# Editing a minibinder along a strand of TonB

One arginine stood apart at this site: it alone came from a helix, while its neighbours belonged to strands and loops. The target was TonB from Desulfuromonadales, an energy transducer, and the binder was a miniprotein of 94 residues. Every structure and outcome here came from prediction, with nothing measured at the bench.

Target sequence: MGEELLQASFGTREGPKVVGLKPEYPLRARRLNKEGLVLVQLHLDRKGKLNQARVVEKAGYGFDEAALTAVKEAKFLPASRNGQSVACLALLPIRFRLRAGL

Starting binder: NKIEVKLYLSEKDKEKILKKVKKAYEKVKKTGKPIEEIANIYYENGSLLKIYLVRENGKPSLKIYMISFGDEEEEKKIEEELDELIERIKKVLQ

The binder laid its fourth strand alongside target residues R95 to G101, pairing backbone to backbone. Binder Y65, I67 and F69 covered the adjoining surface, while acidic residues on the binder's second helix faced target R95, R97 and R99. Each mutant was compared with the parent sequence, meaning the best design up to that point.

## 1. K63V

With K63V, in the fourth strand, predicted affinity decreased. The lysine had hydrogen-bonded to target N33 and lain against L98, whereas valine touched target R30 instead. A short, nonpolar side chain probably could not replace both the reach and the polar tip of lysine.

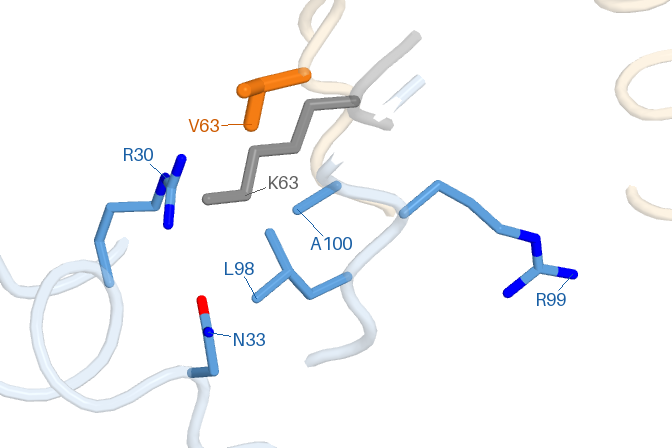
K63V is shown with the old side chain in gray, the new one in orange, and target residues, including R30, N33 and L98, in blue. Throughout, dashed lines are the polar contacts of just the one model drawn; some don't hold up in repeat predictions, and the text doesn't count them.

## 2. P60D, S61K and Y65L

Together, the fourth-strand edits P60D, S61K and Y65L were expected to hurt. Binder positions 60 and 61 only grazed the target's tail, before and after. Leucine at 65 still met target Y25 and L98 but lost tyrosine's packing against R30, the helical arginine. That was a plausible cost, though this mutant did not isolate it.

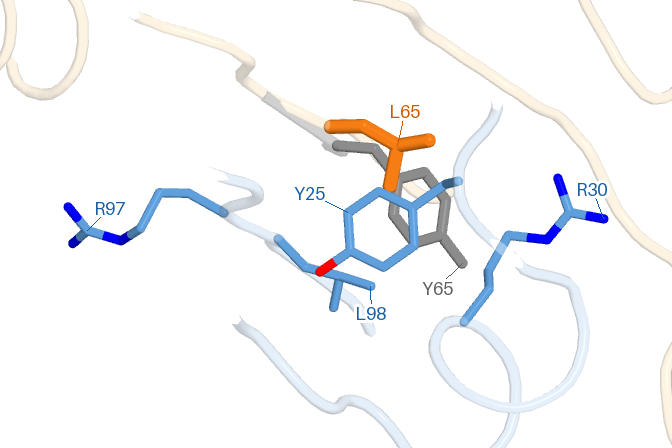
Y65L is shown beside target Y25, R30 and L98.

## 3. F69K and E75D

Combining F69K in a loop with E75D in the second helix left predicted affinity about level. Phenylalanine had covered target V18, L21, L92 and I94, of which lysine kept only L92. The shorter acid at 75 lost its salt bridges to target R95 and R97. The contacts did not explain why these losses were tolerated, and neither edit was kept.

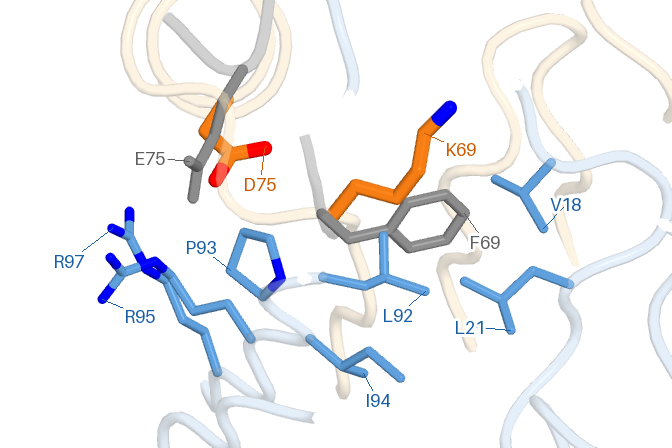
F69K and E75D appear with target V18, L21, L92, I94, R95 and R97.

## 4. S47I

The modelled interaction got stronger with S47I, in the third strand. Neither serine nor isoleucine made a consistent contact with the target, so the interface offered no explanation. Isoleucine suits strands and may have steadied the binder's own sheet. The edit entered the parent sequence.

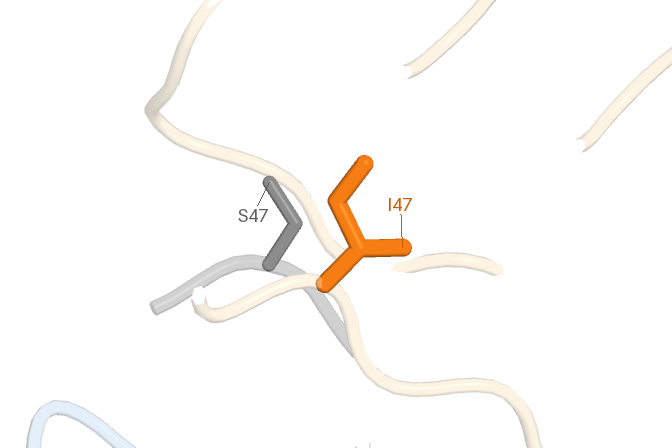
S47I is shown with no target residue near enough to draw.

## 5. M66F

M66F, in the fourth strand, weakened the modelled interaction. Both residues paired with the backbone of target R97 and rested against that residue, so the contacts left the decline unexplained. Flexible methionine perhaps fitted the space better than a rigid ring.

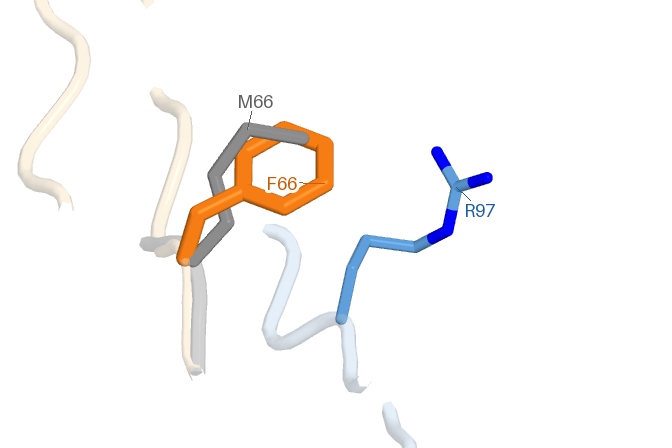
M66F appears next to target R97.

## 6. L53F, I67E and F69Y

Predicted affinity fell with L53F, I67E and F69Y. Binder position 53, in the third strand, stayed clear of the target, and tyrosine at 69 retained much of the loop's packing. Glutamate at 67 gained a hydrogen bond to the backbone of target Y25, but placed a charge among the target's P23, Y25 and F96 rings. Removing water from that charge may have cost more than the bond returned.

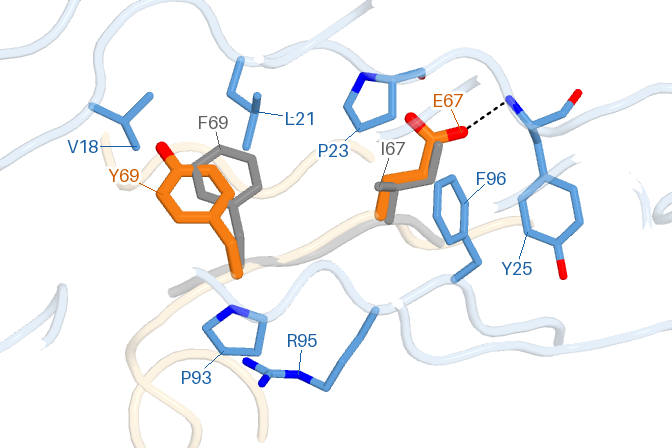
I67E and F69Y are shown with target V18, L21, P23, Y25 and F96.

## 7. A39F and M66P

The pair A39F and M66P was expected to hurt. Binder position 39, in the second strand, had no lasting target contact. Proline at 66 kept a backbone bond to target R97, but farther along, binder L62 lost its bond to target G101. Proline lacks an amide hydrogen and restricts the backbone, so it may have distorted the pairing.

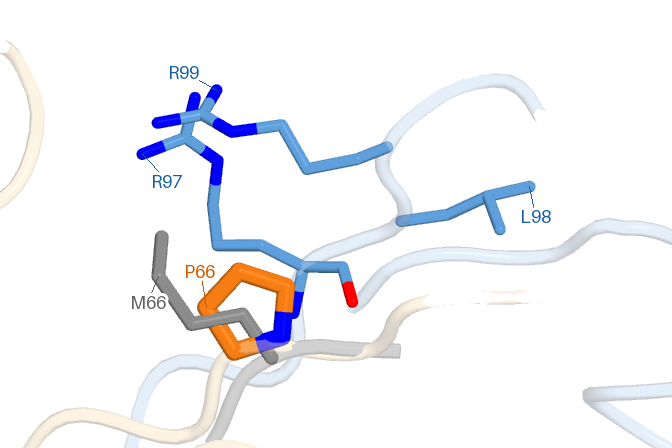
M66P is shown alongside target R97, L98 and R99.

## 8. K50R, L62F and S68D

The strand edits K50R, L62F and S68D made the modelled interaction weaker. Arginine at 50 preserved a salt bridge to target E24, phenylalanine at 62 spread over target A100 to L102, and aspartate at 68 added salt bridges to target R95 and R97. These apparent gains did not account for the result, a reminder that extra contacts need not improve a design.

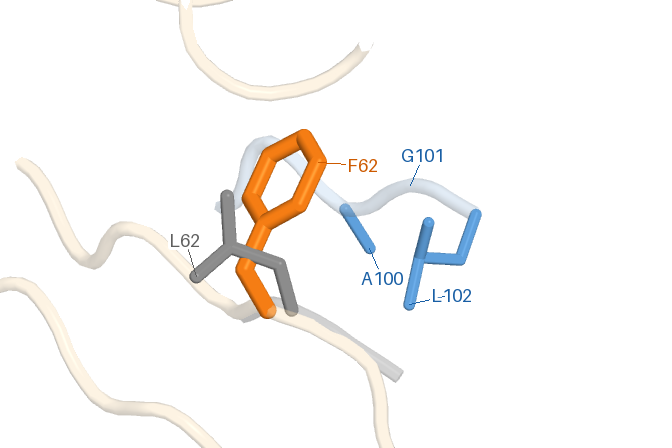
L62F appears with target A100, G101 and L102.

## 9. Y65L, E75R and L93G

Predicted affinity decreased when Y65L, E75R and L93G came together. This time leucine at 65 kept the tyrosine's packing partners. In the second helix, however, arginine at 75 traded salt bridges for a positive charge near target R97, and glycine at 93 gave up contact with target L102. Repulsion, lost packing and the missing ring could each have contributed.

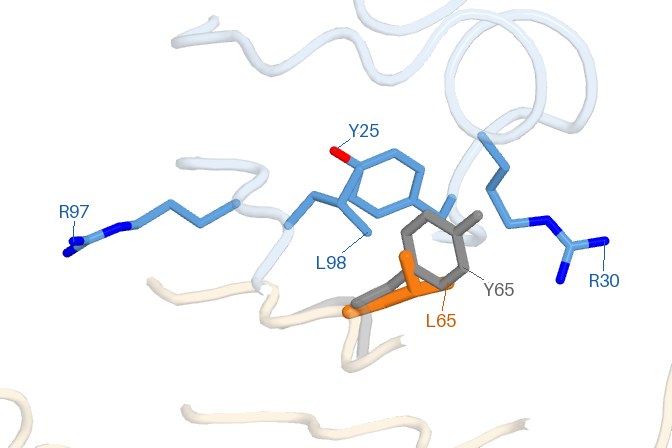
Y65L is shown among target Y25, R30, R97 and L98.

## 10. D83I

D83I, in the second helix, made little difference to predicted affinity. The aspartate's salt bridge to target R99 disappeared, and isoleucine found no stable partner. The bridge therefore seemed dispensable, as ion pairs competing with water often are. The parent sequence kept D83.

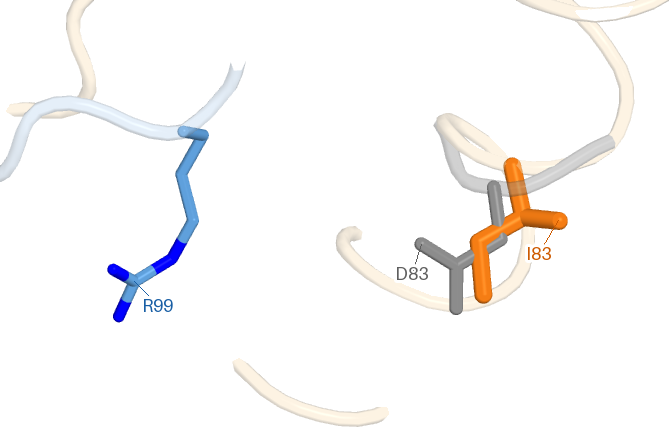
D83I appears near target R99.

## 11. L48D, E56Q and I86W

The modelled interaction became far weaker with L48D, E56Q and I86W. In the third strand, aspartate at 48 lost leucine's packing against target K22, while position 56 still only brushed target N33. Tryptophan at 86 reached from the second helix across target R99 to L102. Either the lost nonpolar surface or crowding by the large ring might have been responsible.

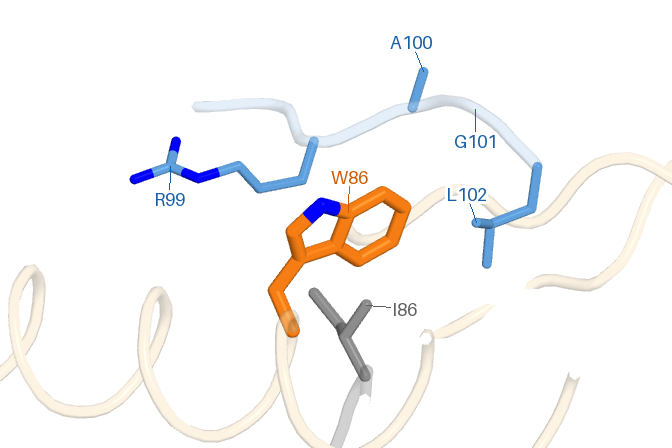
I86W is shown with target R99, A100, G101 and L102.

## 12. L48I and S61V

L48I and S61V were together expected to help. Isoleucine at 48 stayed against target K22, and valine at 61 settled onto target G101 and L102. Binder L62 shifted its backbone bond from target G101 to L102, while binder E4 and Y52 gained contacts with target K22 and R30, respectively. Both new residues branch near the backbone, which may have favored their strands. Both were carried forward.

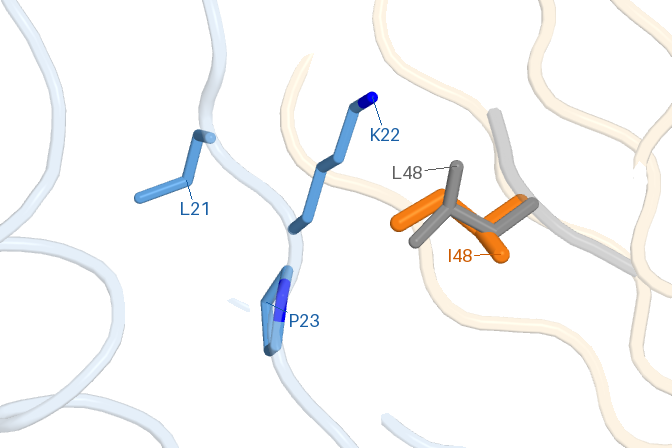
L48I appears beside target L21, K22 and P23.

## 13. K16E, V61K and I67E

Predicted affinity dropped sharply with K16E, V61K and I67E. Binder position 16, in the first helix, lay outside the interface. Lysine at 61 largely let go of the target's tail, and glutamate at 67 again bonded to the backbone of target Y25 while lying against P23 and F96. A charge in that nonpolar patch was again a likely liability, although I67E was never tested alone.

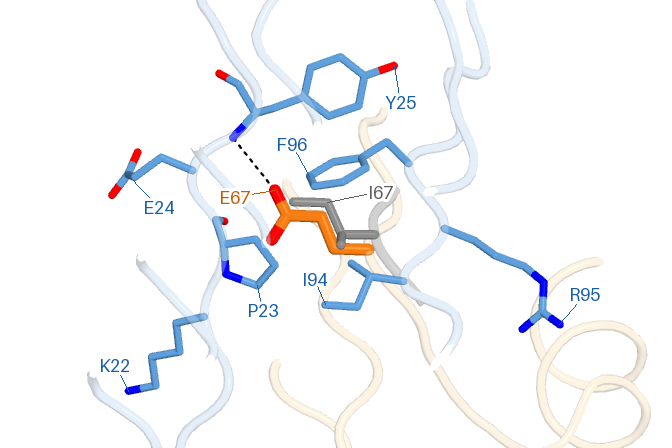
I67E is shown with target P23, E24, Y25 and F96.

## 14. Y52E, Y65D and L82K

Y52E, Y65D and L82K were expected to hurt badly. Both new acids formed salt bridges with target R30, but the tyrosine rings were gone, and position 65 no longer reached target L98. In the second helix, lysine at 82 replaced packing against target R99 with a like charge. Pairing charges with the target's R30 apparently could not offset those combined costs.

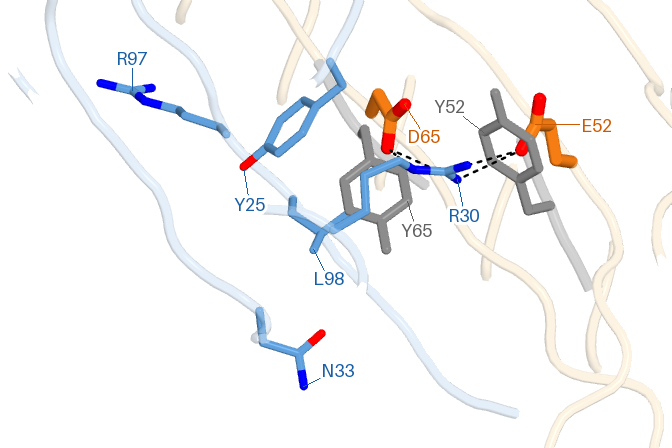
Y65D and Y52E appear with target Y25, R30, N33 and L98.

## 15. D71P

The modelled interaction was essentially unchanged by D71P. This position, in the loop after the fourth strand, held no regular target contact with either residue, and the loop seemed able to accommodate proline. The edit was not retained.

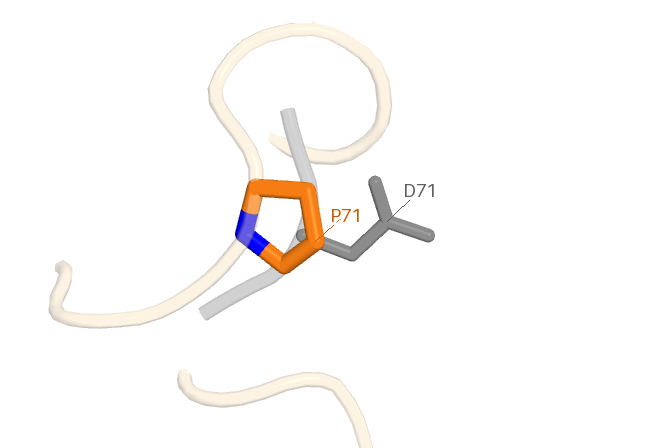
D71P is shown without target residues, as none lay close enough.

## 16. K50D, G70A and E75D

Predicted affinity increased with K50D, G70A and E75D. Lysine at 50 had only skimmed the target in this parent sequence, whereas aspartate formed a salt bridge with target R30, to which binder Y52 now hydrogen-bonded. The loop backbone at A70 bonded to target R95, and the salt bridge from position 75 moved from target R97 to R95. Engaging the helical arginine while keeping the tyrosines may have helped, but no edit could be credited alone. All three joined the parent sequence.

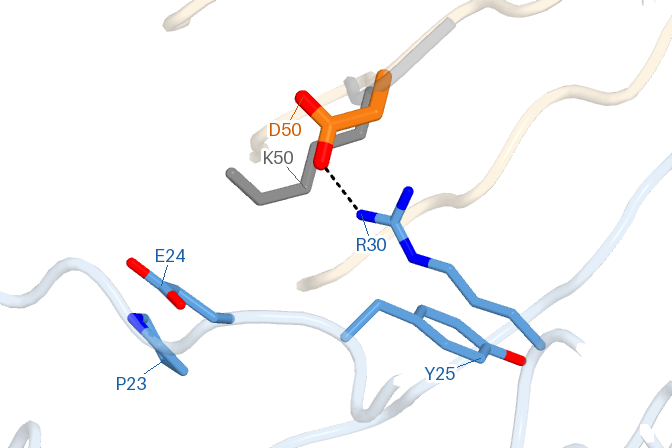
K50D is shown with target P23, E24, Y25 and R30.

## 17. Y65V, A70V and E72M

With Y65V, A70V and E72M, the modelled interaction got much weaker. Valine at 65 touched the same target residues as tyrosine, but binder D50 and Y52 lost their polar links to target R30. Binder positions 68 and 70 also lost hydrogen bonds to target R95, while position 72, in the second helix, remained peripheral. The damage probably reflected loosening around both arginines.

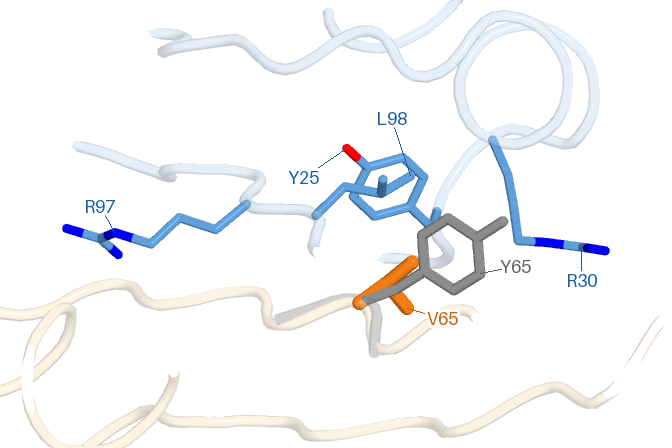
Y65V appears among target Y25, R30 and L98.

## 18. Y65Q

On its own, Y65Q lowered predicted affinity. Glutamine hydrogen-bonded to target R30 but lost contact with L98, and binder Y52 lost its own hydrogen bond to the arginine. This single edit suggested that tyrosine's broad ring mattered, in keeping with the decline of every mutant that replaced it.

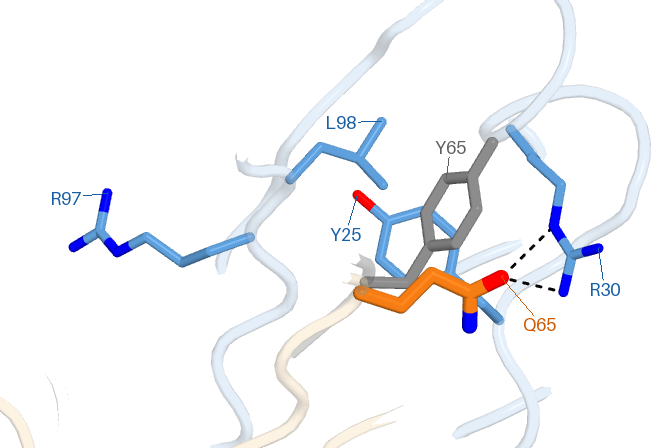
Y65Q is shown beside target Y25, R30 and L98.

## 19. I67F

I67F, in the fourth strand, was expected to hurt. Like isoleucine, phenylalanine lay against target P23, E24, Y25 and F96, but the polar links from binder D50 and Y52 to target R30 vanished. The larger ring may have displaced the neighbouring surface, so size seemed to matter here as well as nonpolar character.

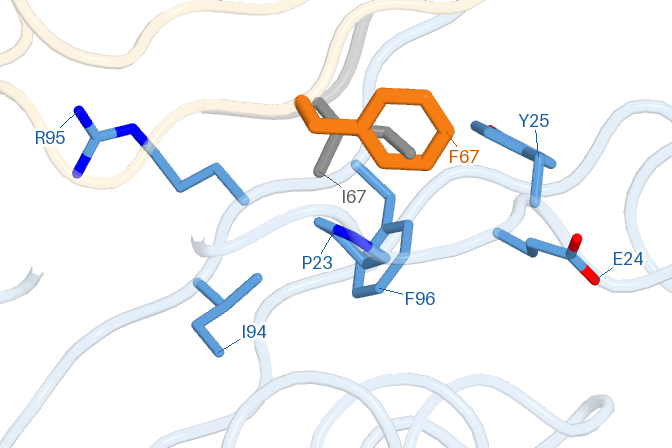
I67F appears with target P23, E24, Y25 and F96.

## The final design and what the predictions favored

The best design was mutant 16, carrying S47I, L48I, K50D, S61V, G70A and E75D. Its interface was predicted with confidence, and its modelled interaction was far stronger than that of the starting binder.

Final binder: NKIEVKLYLSEKDKEKILKKVKKAYEKVKKTGKPIEEIANIYYENGIILDIYLVRENGKPVLKIYMISFADEEEDKKIEEELDELIERIKKVLQ

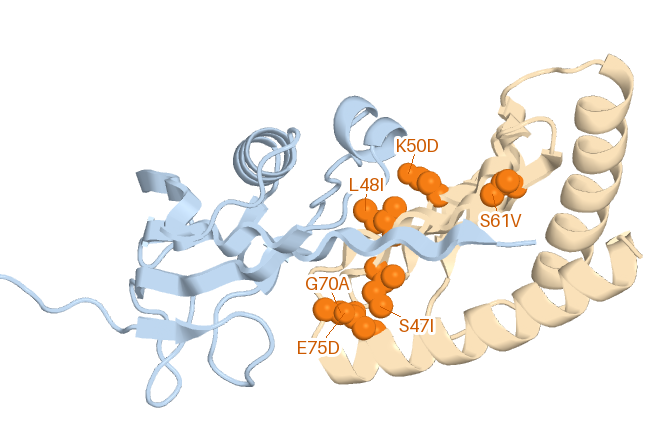
The final complex shows the target in pale blue and the binder in pale orange, with side chains that differ from the start as orange spheres.

The predictions favored a binder strand paired with target R95 to G101 through the backbones of positions 62, 64, 66 and 68. Along that strand they preferred lysine at 63, tyrosine at 65 against target Y25, R30 and L98, methionine at 66, and a compact nonpolar isoleucine at 67 against target P23 and F96.

Around this core, they favored isoleucine at binder position 47. Grouped edits also supported branched nonpolar residues at 48 and 61, aspartate at 50 with tyrosine at 52 to hold target R30, and alanine at 70 with an acid at 75 near target R95. Binder positions 71 and 83, and apparently 69, were more forgiving.

The predictions argued against removing the ring at binder position 65 or adding one at 66 or 67. With less certainty, they also disfavored charge at 48, 61 or 67, proline in the pairing strand, and positive residues facing the target's arginines. New salt bridges were no guarantee of improvement, and seemed most useful when the surrounding packing stayed intact.